# Mutating a minibinder against an archaeal VapC ribonuclease

The target is an archaeal PIN domain ribonuclease of the VapC toxin family: MRFLDANIFIYAYYKPKRELTEEQKIMKERAKEIVRRINDGEEVITTVVHISEVCNILKRAMKLHDLQTFLIGLYSMDNVKIVDVSENLYFTAIGLMDEFKLDPNDCLAVLVMEKESINEIYTFDKGFDNVSWIKRLP

The starting design is an 86-residue minibinder: NAREEIIEEVAELLRKYGLGVLEFFLYLQDKDADGDVEEAFELTIEFLDRQAERSSDSEDSEKDAAKLEKIKEVIKELLKEYKEEQ

Folding the sequences together gives this model.
């Protein structure tokens, strides 16, 4: 099982009006490959906070009803675990920011990965290289 | 509206038959699926045909192809009903 960061879905589904750079095109294709593996049954875990990040960006790229249908579909997938985030869990993640040199949502991902004994993350954020036991994918 | 109903029905049928909904939305975004009802029908049928071609390369391909054909039949019936109401 791997942790799924929000930027995978954002890169896969977001299509800006401006032309993508070559690097952005490569990242988008890598994100689509990961989404296809999840589509085909690969088990992933994420949090409601990361889903909120996805929504805040994709609402600019999808009609709201399409976004709703997509999210209901995502929540219905047995291989996608979406973890609730309590006030206390998020406050704990804030407390880890200085140790990991990560923003609060990235620290939340690290905290959940540790609790679930997961060492691999799907993300483009190189900041996870600061955590020695985490393997960043792609 | 009718476009929303089509996309919702396809997503529900994909889920009901254990087929991935994430790839359907990748297809819609890649095609800039912003058009009217008839465009939504066309894109949905095109997507299902593409999925059937991919399934032909797997051992489960016969079961998936039959499921995809059932979905296509439902979508075509919805289009017929929509046109009769116009």

The site is largely helical. Target residues Y13, V35, I38, F70 and M77 offer a hydrophobic surface, bordered by polar N39 and charged K15, K32, R36, D40, K63 and D66. The binder lays helix 2 across it, while helix 1 reaches target K63, H65, D66 and S76.

All structures and outcomes here come from computation, with nothing measured at the bench. Each variant is built on the baseline, the best design so far, and its mutations are kept only if it ranks higher.

## R3H, R15E and L26K

What happens when R3H and R15E in helix 1 join L26K in helix 2? Predicted affinity decreases sharply. In the baseline, binder R3 forms a salt bridge with target D66, binder R15 rests against target S76, and binder L26 nestles among target A12, Y13, K32 and V35. The variant cannot be placed reliably. Putting lysine's charge in a partly nonpolar niche may be costly, but either arginine replacement could also contribute.

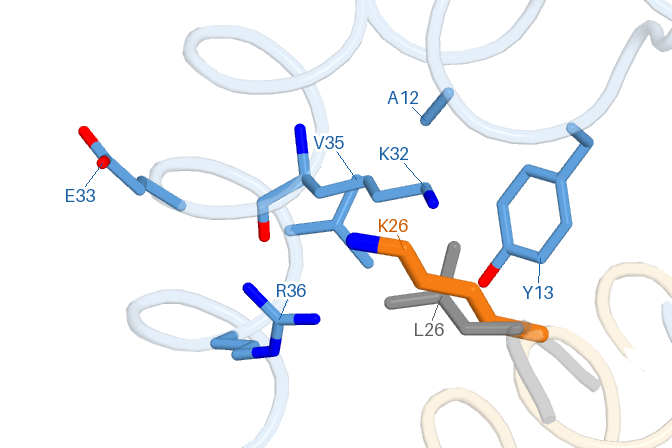
L26K is overlaid on the baseline pose near target A12, Y13, K32 and V35, with the old side chain gray, the new one orange and target residues blue. Dashes in these pictures mark polar contacts in a single prediction; the text counts only contacts that most of the models share.

## I7R

How does I7R, alone in helix 1, affect the design? It ranks far lower. Binder I7 only grazes target D66 and T69, and no dependable binding arrangement emerges with arginine. Such light contacts explain little; perhaps isoleucine supports the packing of the binder's own helices.

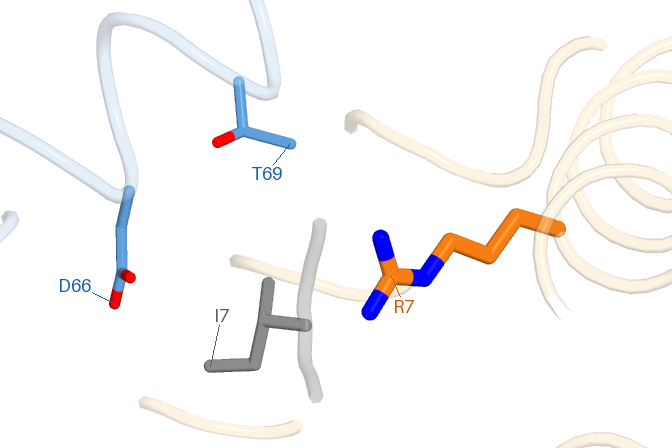
I7R is overlaid on the baseline pose beside target D66 and T69.

## R3D, E4R, E8Q and V21H

What do R3D, E4R, E8Q and V21H do together? The modelled interaction gets much weaker, and its geometry is uncertain. Aspartate at binder position 3 would face target D66 with a like charge, while histidine would need more room than binder V21 against target G73. Either could matter, as could altering binder E4 and E8 beside target H65.

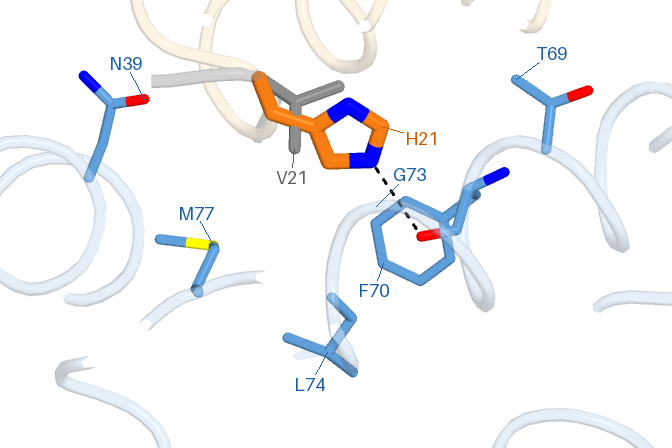
V21H is shown with target N39, F70, G73 and M77.

## E23M, F25M and Q29M

How does helix 2 respond to E23M, F25M and Q29M? The set is expected to hurt badly. Binder E23 pairs with target R36, binder F25 lies against target Y13, D66, T69 and F70, and binder Q29 hydrogen-bonds to the backbone of target Y13 and A61. Methionine cannot reproduce those polar links, which may be why no convincing complex appears.

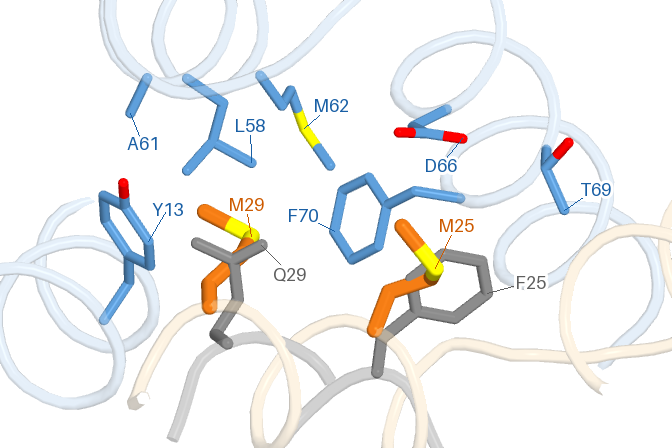
F25M and Q29M appear among target Y13, A61, M62, D66 and F70.

## A33P

What does A33P do in the loop after helix 2? Predicted affinity increases, and this variant becomes the baseline. Alanine has no persistent target contact, whereas proline brushes target A61, K63 and D66. Because these touches are light, the benefit may come from proline restricting the backbone and steadying the loop.

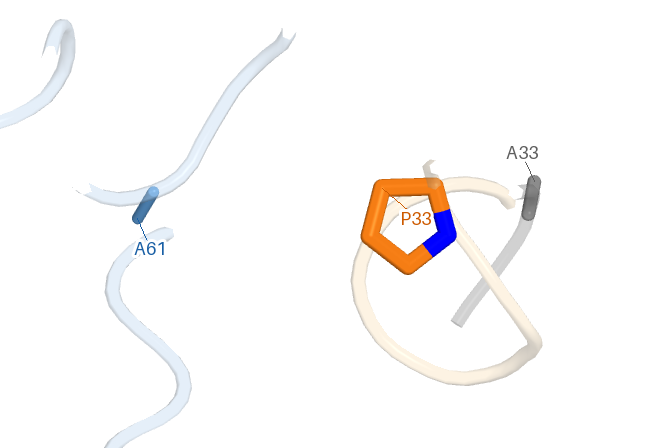
A33P is shown next to target A61.

## L19N, E23Q and Q51E

Where does a variant with L19N, E23Q and Q51E land? It ranks far below the baseline and has no trustworthy placement. Binder L19, in the loop before helix 2, and Q51, in helix 3, make no lasting target contacts. Neutralizing binder E23 removes its salt bridge to target R36, a plausible cost that this combination cannot isolate.

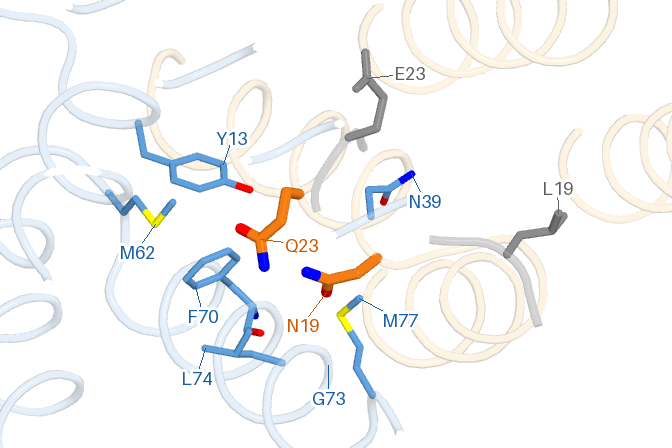
E23Q and L19N are overlaid on the baseline pose with target Y13, N39, F70 and M77.

## L19N, E23Q and R54Y

And if L19N and E23Q come with R54Y instead? This is predicted to be strongly deleterious, again leaving the binding mode unresolved. Binder R54 in helix 3 pairs with target D40, so tyrosine gives up a further charge attraction. Suspicion nevertheless falls on L19N and E23Q, which this variant shares with the previous one.

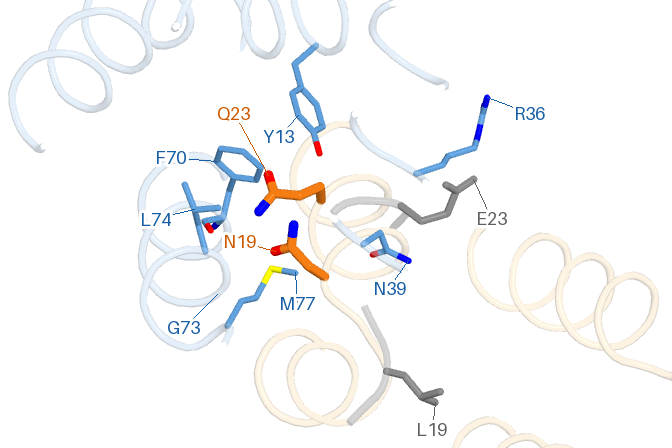
E23Q and L19N are superimposed on the baseline pose with target R36, N39 and M77.

## F25M, P33M and Q51E

What follows from F25M, P33M and Q51E? The modelled interaction gets stronger, and all three enter the baseline. Binder E51 gains a salt bridge to target R36 that neutral glutamine could not make. Binder M25 keeps the packing against target D66, T69 and F70 but leaves Y13, and binder M33 only skims target K63.

Nearby, binder E23 gains a hydrogen bond to the backbone of target R36, and binder Q29 settles against target Y13. Binder V21 loses its backbone bond to target N39, and binder L26 withdraws from target A12 and V35. The new charge pair is an appealing explanation, though no mutation earns the credit alone.

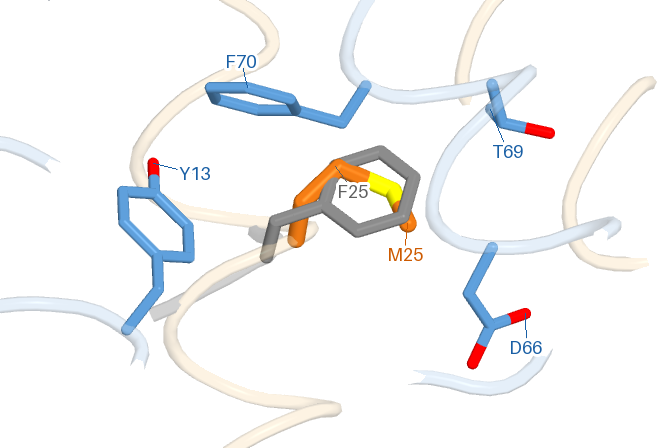
F25M is shown against target Y13, D66, T69 and F70.

## E4D, R54Y, E59G and D60K

Which way do E4D, R54Y, E59G and D60K move the design? They are predicted to be beneficial and are carried forward together. Binder R54 pairs with target D40 but sits close to positive R36 on the target; tyrosine instead lies against that arginine and hydrogen-bonds to the aspartate. In the following loop, binder K60 makes a new salt bridge with target D40.

Binder D4 retains the contact with target H65, although it approaches the like charge of target D66, and binder position 59 stays unengaged. Better charge matching around target R36 and D40 is a reasonable reading of the group's gain.

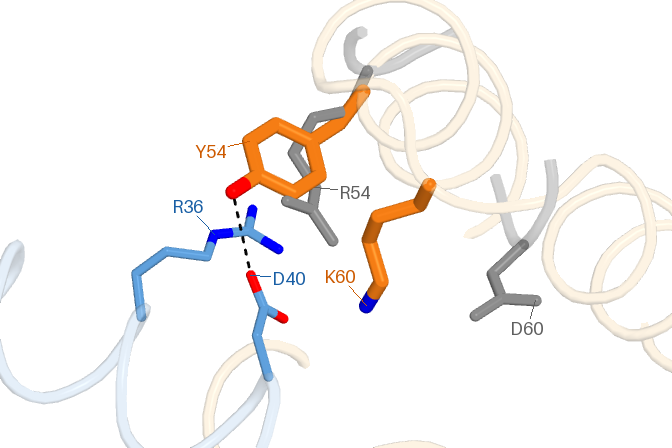
R54Y and D60K appear beside target R36 and D40.

## D4E, E23M, M25Q and I75V

What should we expect from D4E, E23M, M25Q and I75V? Predicted affinity falls steeply, with no credible docked structure. D4E restores the starting residue, and binder I75 in helix 4 has no regular target partner. Likelier causes lie in helix 2, where E23M removes the charge facing target R36 and M25Q puts a polar amide beside target F70.

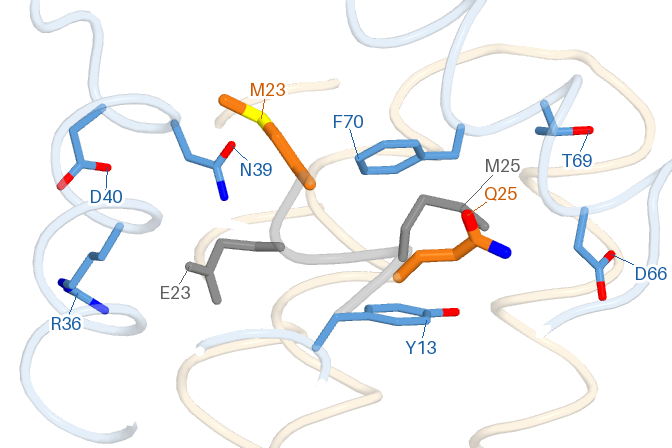
E23M and M25Q are shown with target R36, N39, D66, T69 and F70.

## R3W, Q29L and K31Y

How do the more hydrophobic side chains of R3W, Q29L and K31Y fare? The variant ranks much lower, and its position on the target is unclear. Tryptophan cannot replace binder R3's salt bridge to target D66, nor can leucine supply binder Q29's side-chain hydrogen bonds to the backbone of target Y13 and A61. These losses may matter more than changing binder K31, which scarcely reaches target K15.

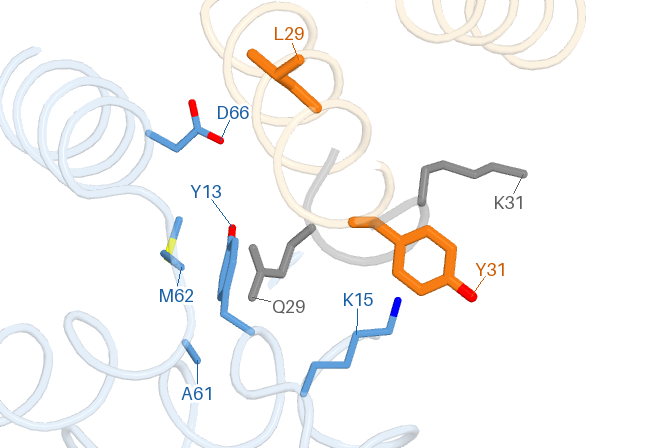
Q29L and K31Y are overlaid on the baseline pose near target Y13, K15 and A61.

## E23K, L26I and D34E

What does the charge reversal E23K do alongside L26I and D34E? The modelled interaction becomes far weaker. Binder K23 trades the salt bridge with target R36 for one with target D40. Binder I26 adds contact with target V35, and binder loop position 34 remains uninvolved. Meanwhile, binder Q29 loses its bond to the backbone of target Y13. The new charge pair may be poor compensation for putting lysine against a positive arginine.

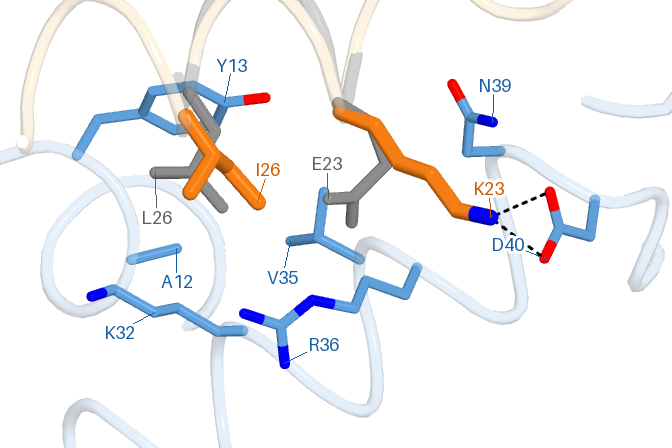
E23K and L26I appear with target Y13, V35, R36 and D40.

## R3S, R15K and L26M

What is the effect of R3S, R15K and L26M? They are expected to hurt considerably. Binder K15 still meets target S76, and binder M26 still meets target Y13 and K32. The short serine, however, loses binder R3's packing with target K63 and salt bridge with D66. That makes R3S the leading suspect, although binder Q29 also loses packing against target Y13.

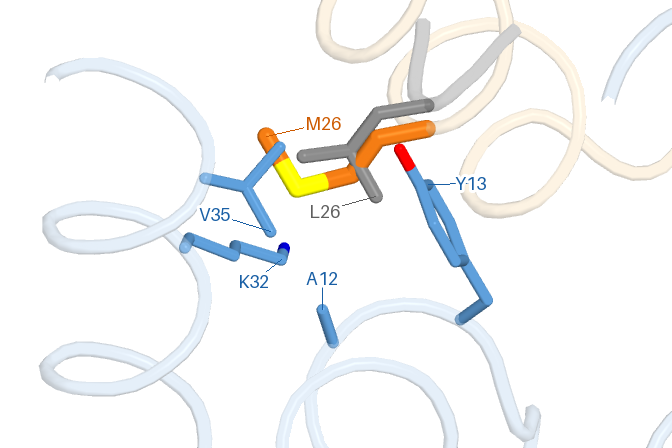
L26M is shown among target A12, Y13, K32 and V35.

## R15Q, E23W, L26M and D32V

Where do R15Q, E23W, L26M and D32V leave the design? Predicted affinity drops greatly, and no clear binding mode is found. Tryptophan puts a bulky, uncharged ring where binder E23 engages target R36 and N39, a likely poor fit. The other mutations alter binder residues beside target S76, Y13, K32 and K15, so the cause may be shared.

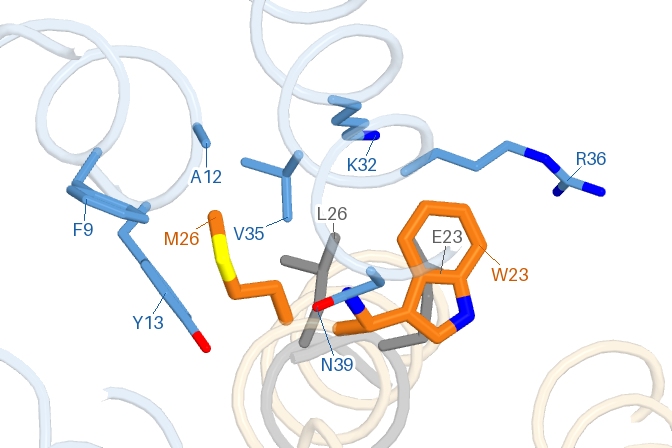
E23W and L26M are drawn with target Y13, K32, R36 and N39.

## E23Q

What does E23Q do by itself? It is predicted to be highly deleterious. Binder Q23 keeps the backbone hydrogen bond to target N39 but loses its packing there, along with the salt bridge, hydrogen bond and packing with target R36. Binder Y54 also lets go of target R36 and D40. Since glutamine is nearly glutamate's size, the negative charge appears to organize this patch, consistent with the poor ranking of the methionine, lysine and tryptophan variants at this position.

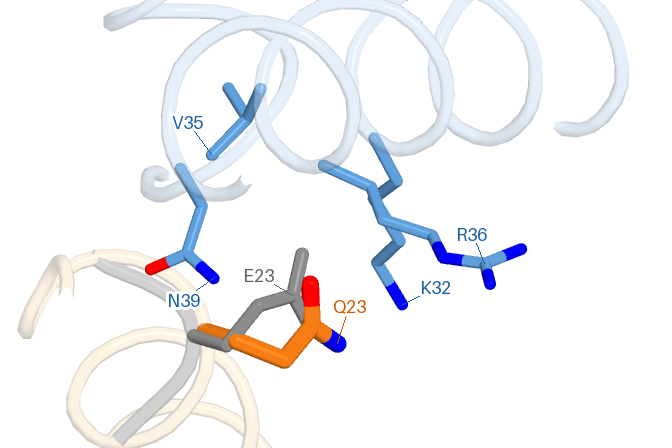
E23Q is shown near target K32, V35, R36 and N39.

## E8A, L22F and M25Q

How does the interface take E8A, L22F and M25Q? The design ranks far lower. Binder L22 sits among target F9, V35, I38, N39, F70, L74 and M77; phenylalanine keeps these neighbors and also reaches target V80. Binder Q25 retains target F70 and gains Y13 but loses D66 and T69, while binder A8 gives up a faint touch on target H65. Crowding by the ring or the polarity of glutamine could be responsible.

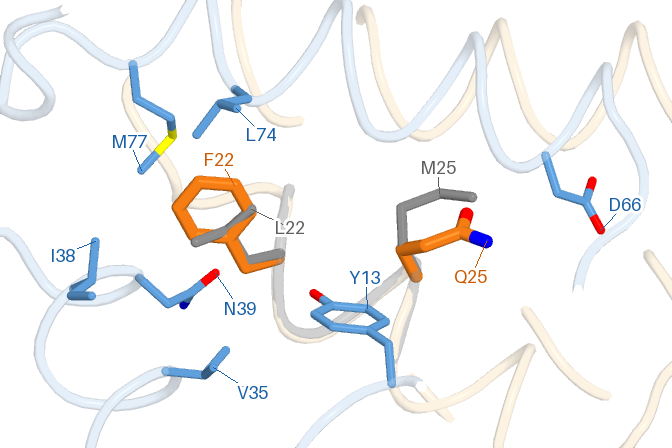
L22F and M25Q appear among target Y13, V35, I38, D66, L74 and M77.

## G20N, E23K and L26M

What comes of combining G20N, E23K and L26M? The modelled interaction weakens markedly. Binder N20 hydrogen-bonds to the backbone of target N39, which glycine hardly contacts, and binder M26 adds target V35. However, binder K23 leaves target R36 for D40, and binder L22 shifts toward target Y13 and G73, losing V35, I38 and its backbone bond to N39. The added contacts seem to come at the expense of how helix 2 is seated.

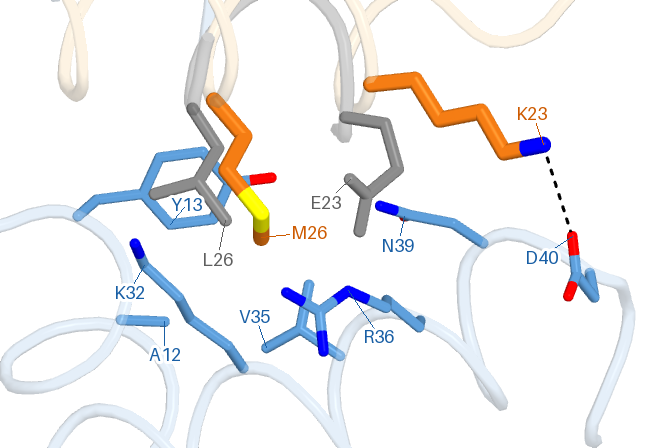
E23K and L26M are shown with target V35, R36, N39 and D40.

## L19N

What happens with L19N alone? Predicted affinity decreases substantially. Where leucine has no stable target contact, asparagine gains a hydrogen bond to the backbone of target N39, while binder L22 loses touch with target F9. These small changes hardly explain so large a drop. Leucine may instead support the binder's loop from within and so position helix 2.

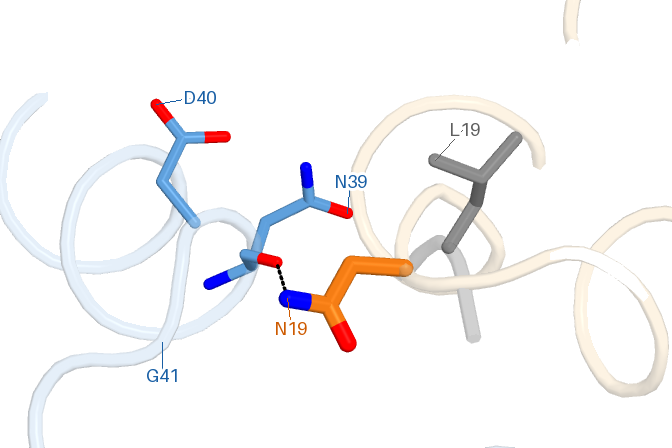
L19N is shown beside target N39, D40 and G41.

## The resulting design and what the target wants

The best design carries E4D, F25M, A33M (by way of proline), Q51E, R54Y, E59G and D60K. It ranks far above the start and has a confidently predicted interface.

Its sequence is: NARDEIIEEVAELLRKYGLGVLEFMLYLQDKDMDGDVEEAFELTIEFLDREAEYSSDSGKSEKDAAKLEKIKEVIKELLKEYKEEQ

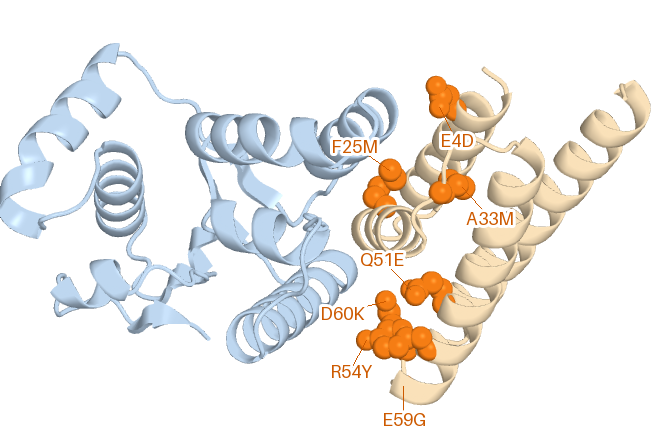
The whole final complex has the target in pale blue, the binder in pale orange and the side chains that differ from the start as orange spheres.

The predictions favor a helix 2 with a nonpolar center: binder L22 in the pocket lined by target F9, V35, I38, F70, L74 and M77, flanked by binder V21, L26, and methionine or phenylalanine at 25. Toward one edge, they favor keeping binder Q29 to hydrogen-bond with the target backbone and binder R3 to pair with target D66, though the evidence for all these positions comes from combined mutations. Binder D30, never varied, pairs with target K32.

Around target R36 and D40, the clearest predicted preference is for glutamate at binder position 23. The higher-ranking designs add an acid at 51, a tyrosine at 54 that both packs and hydrogen-bonds, and a lysine at 60.

The predictions argue against neutralizing or reversing binder E23 and, less directly, against glutamine at 25, lysine at 26 or phenylalanine at 22. They also favor leaving binder I7 and L19 hydrophobic, even though these residues have little direct contact with the target.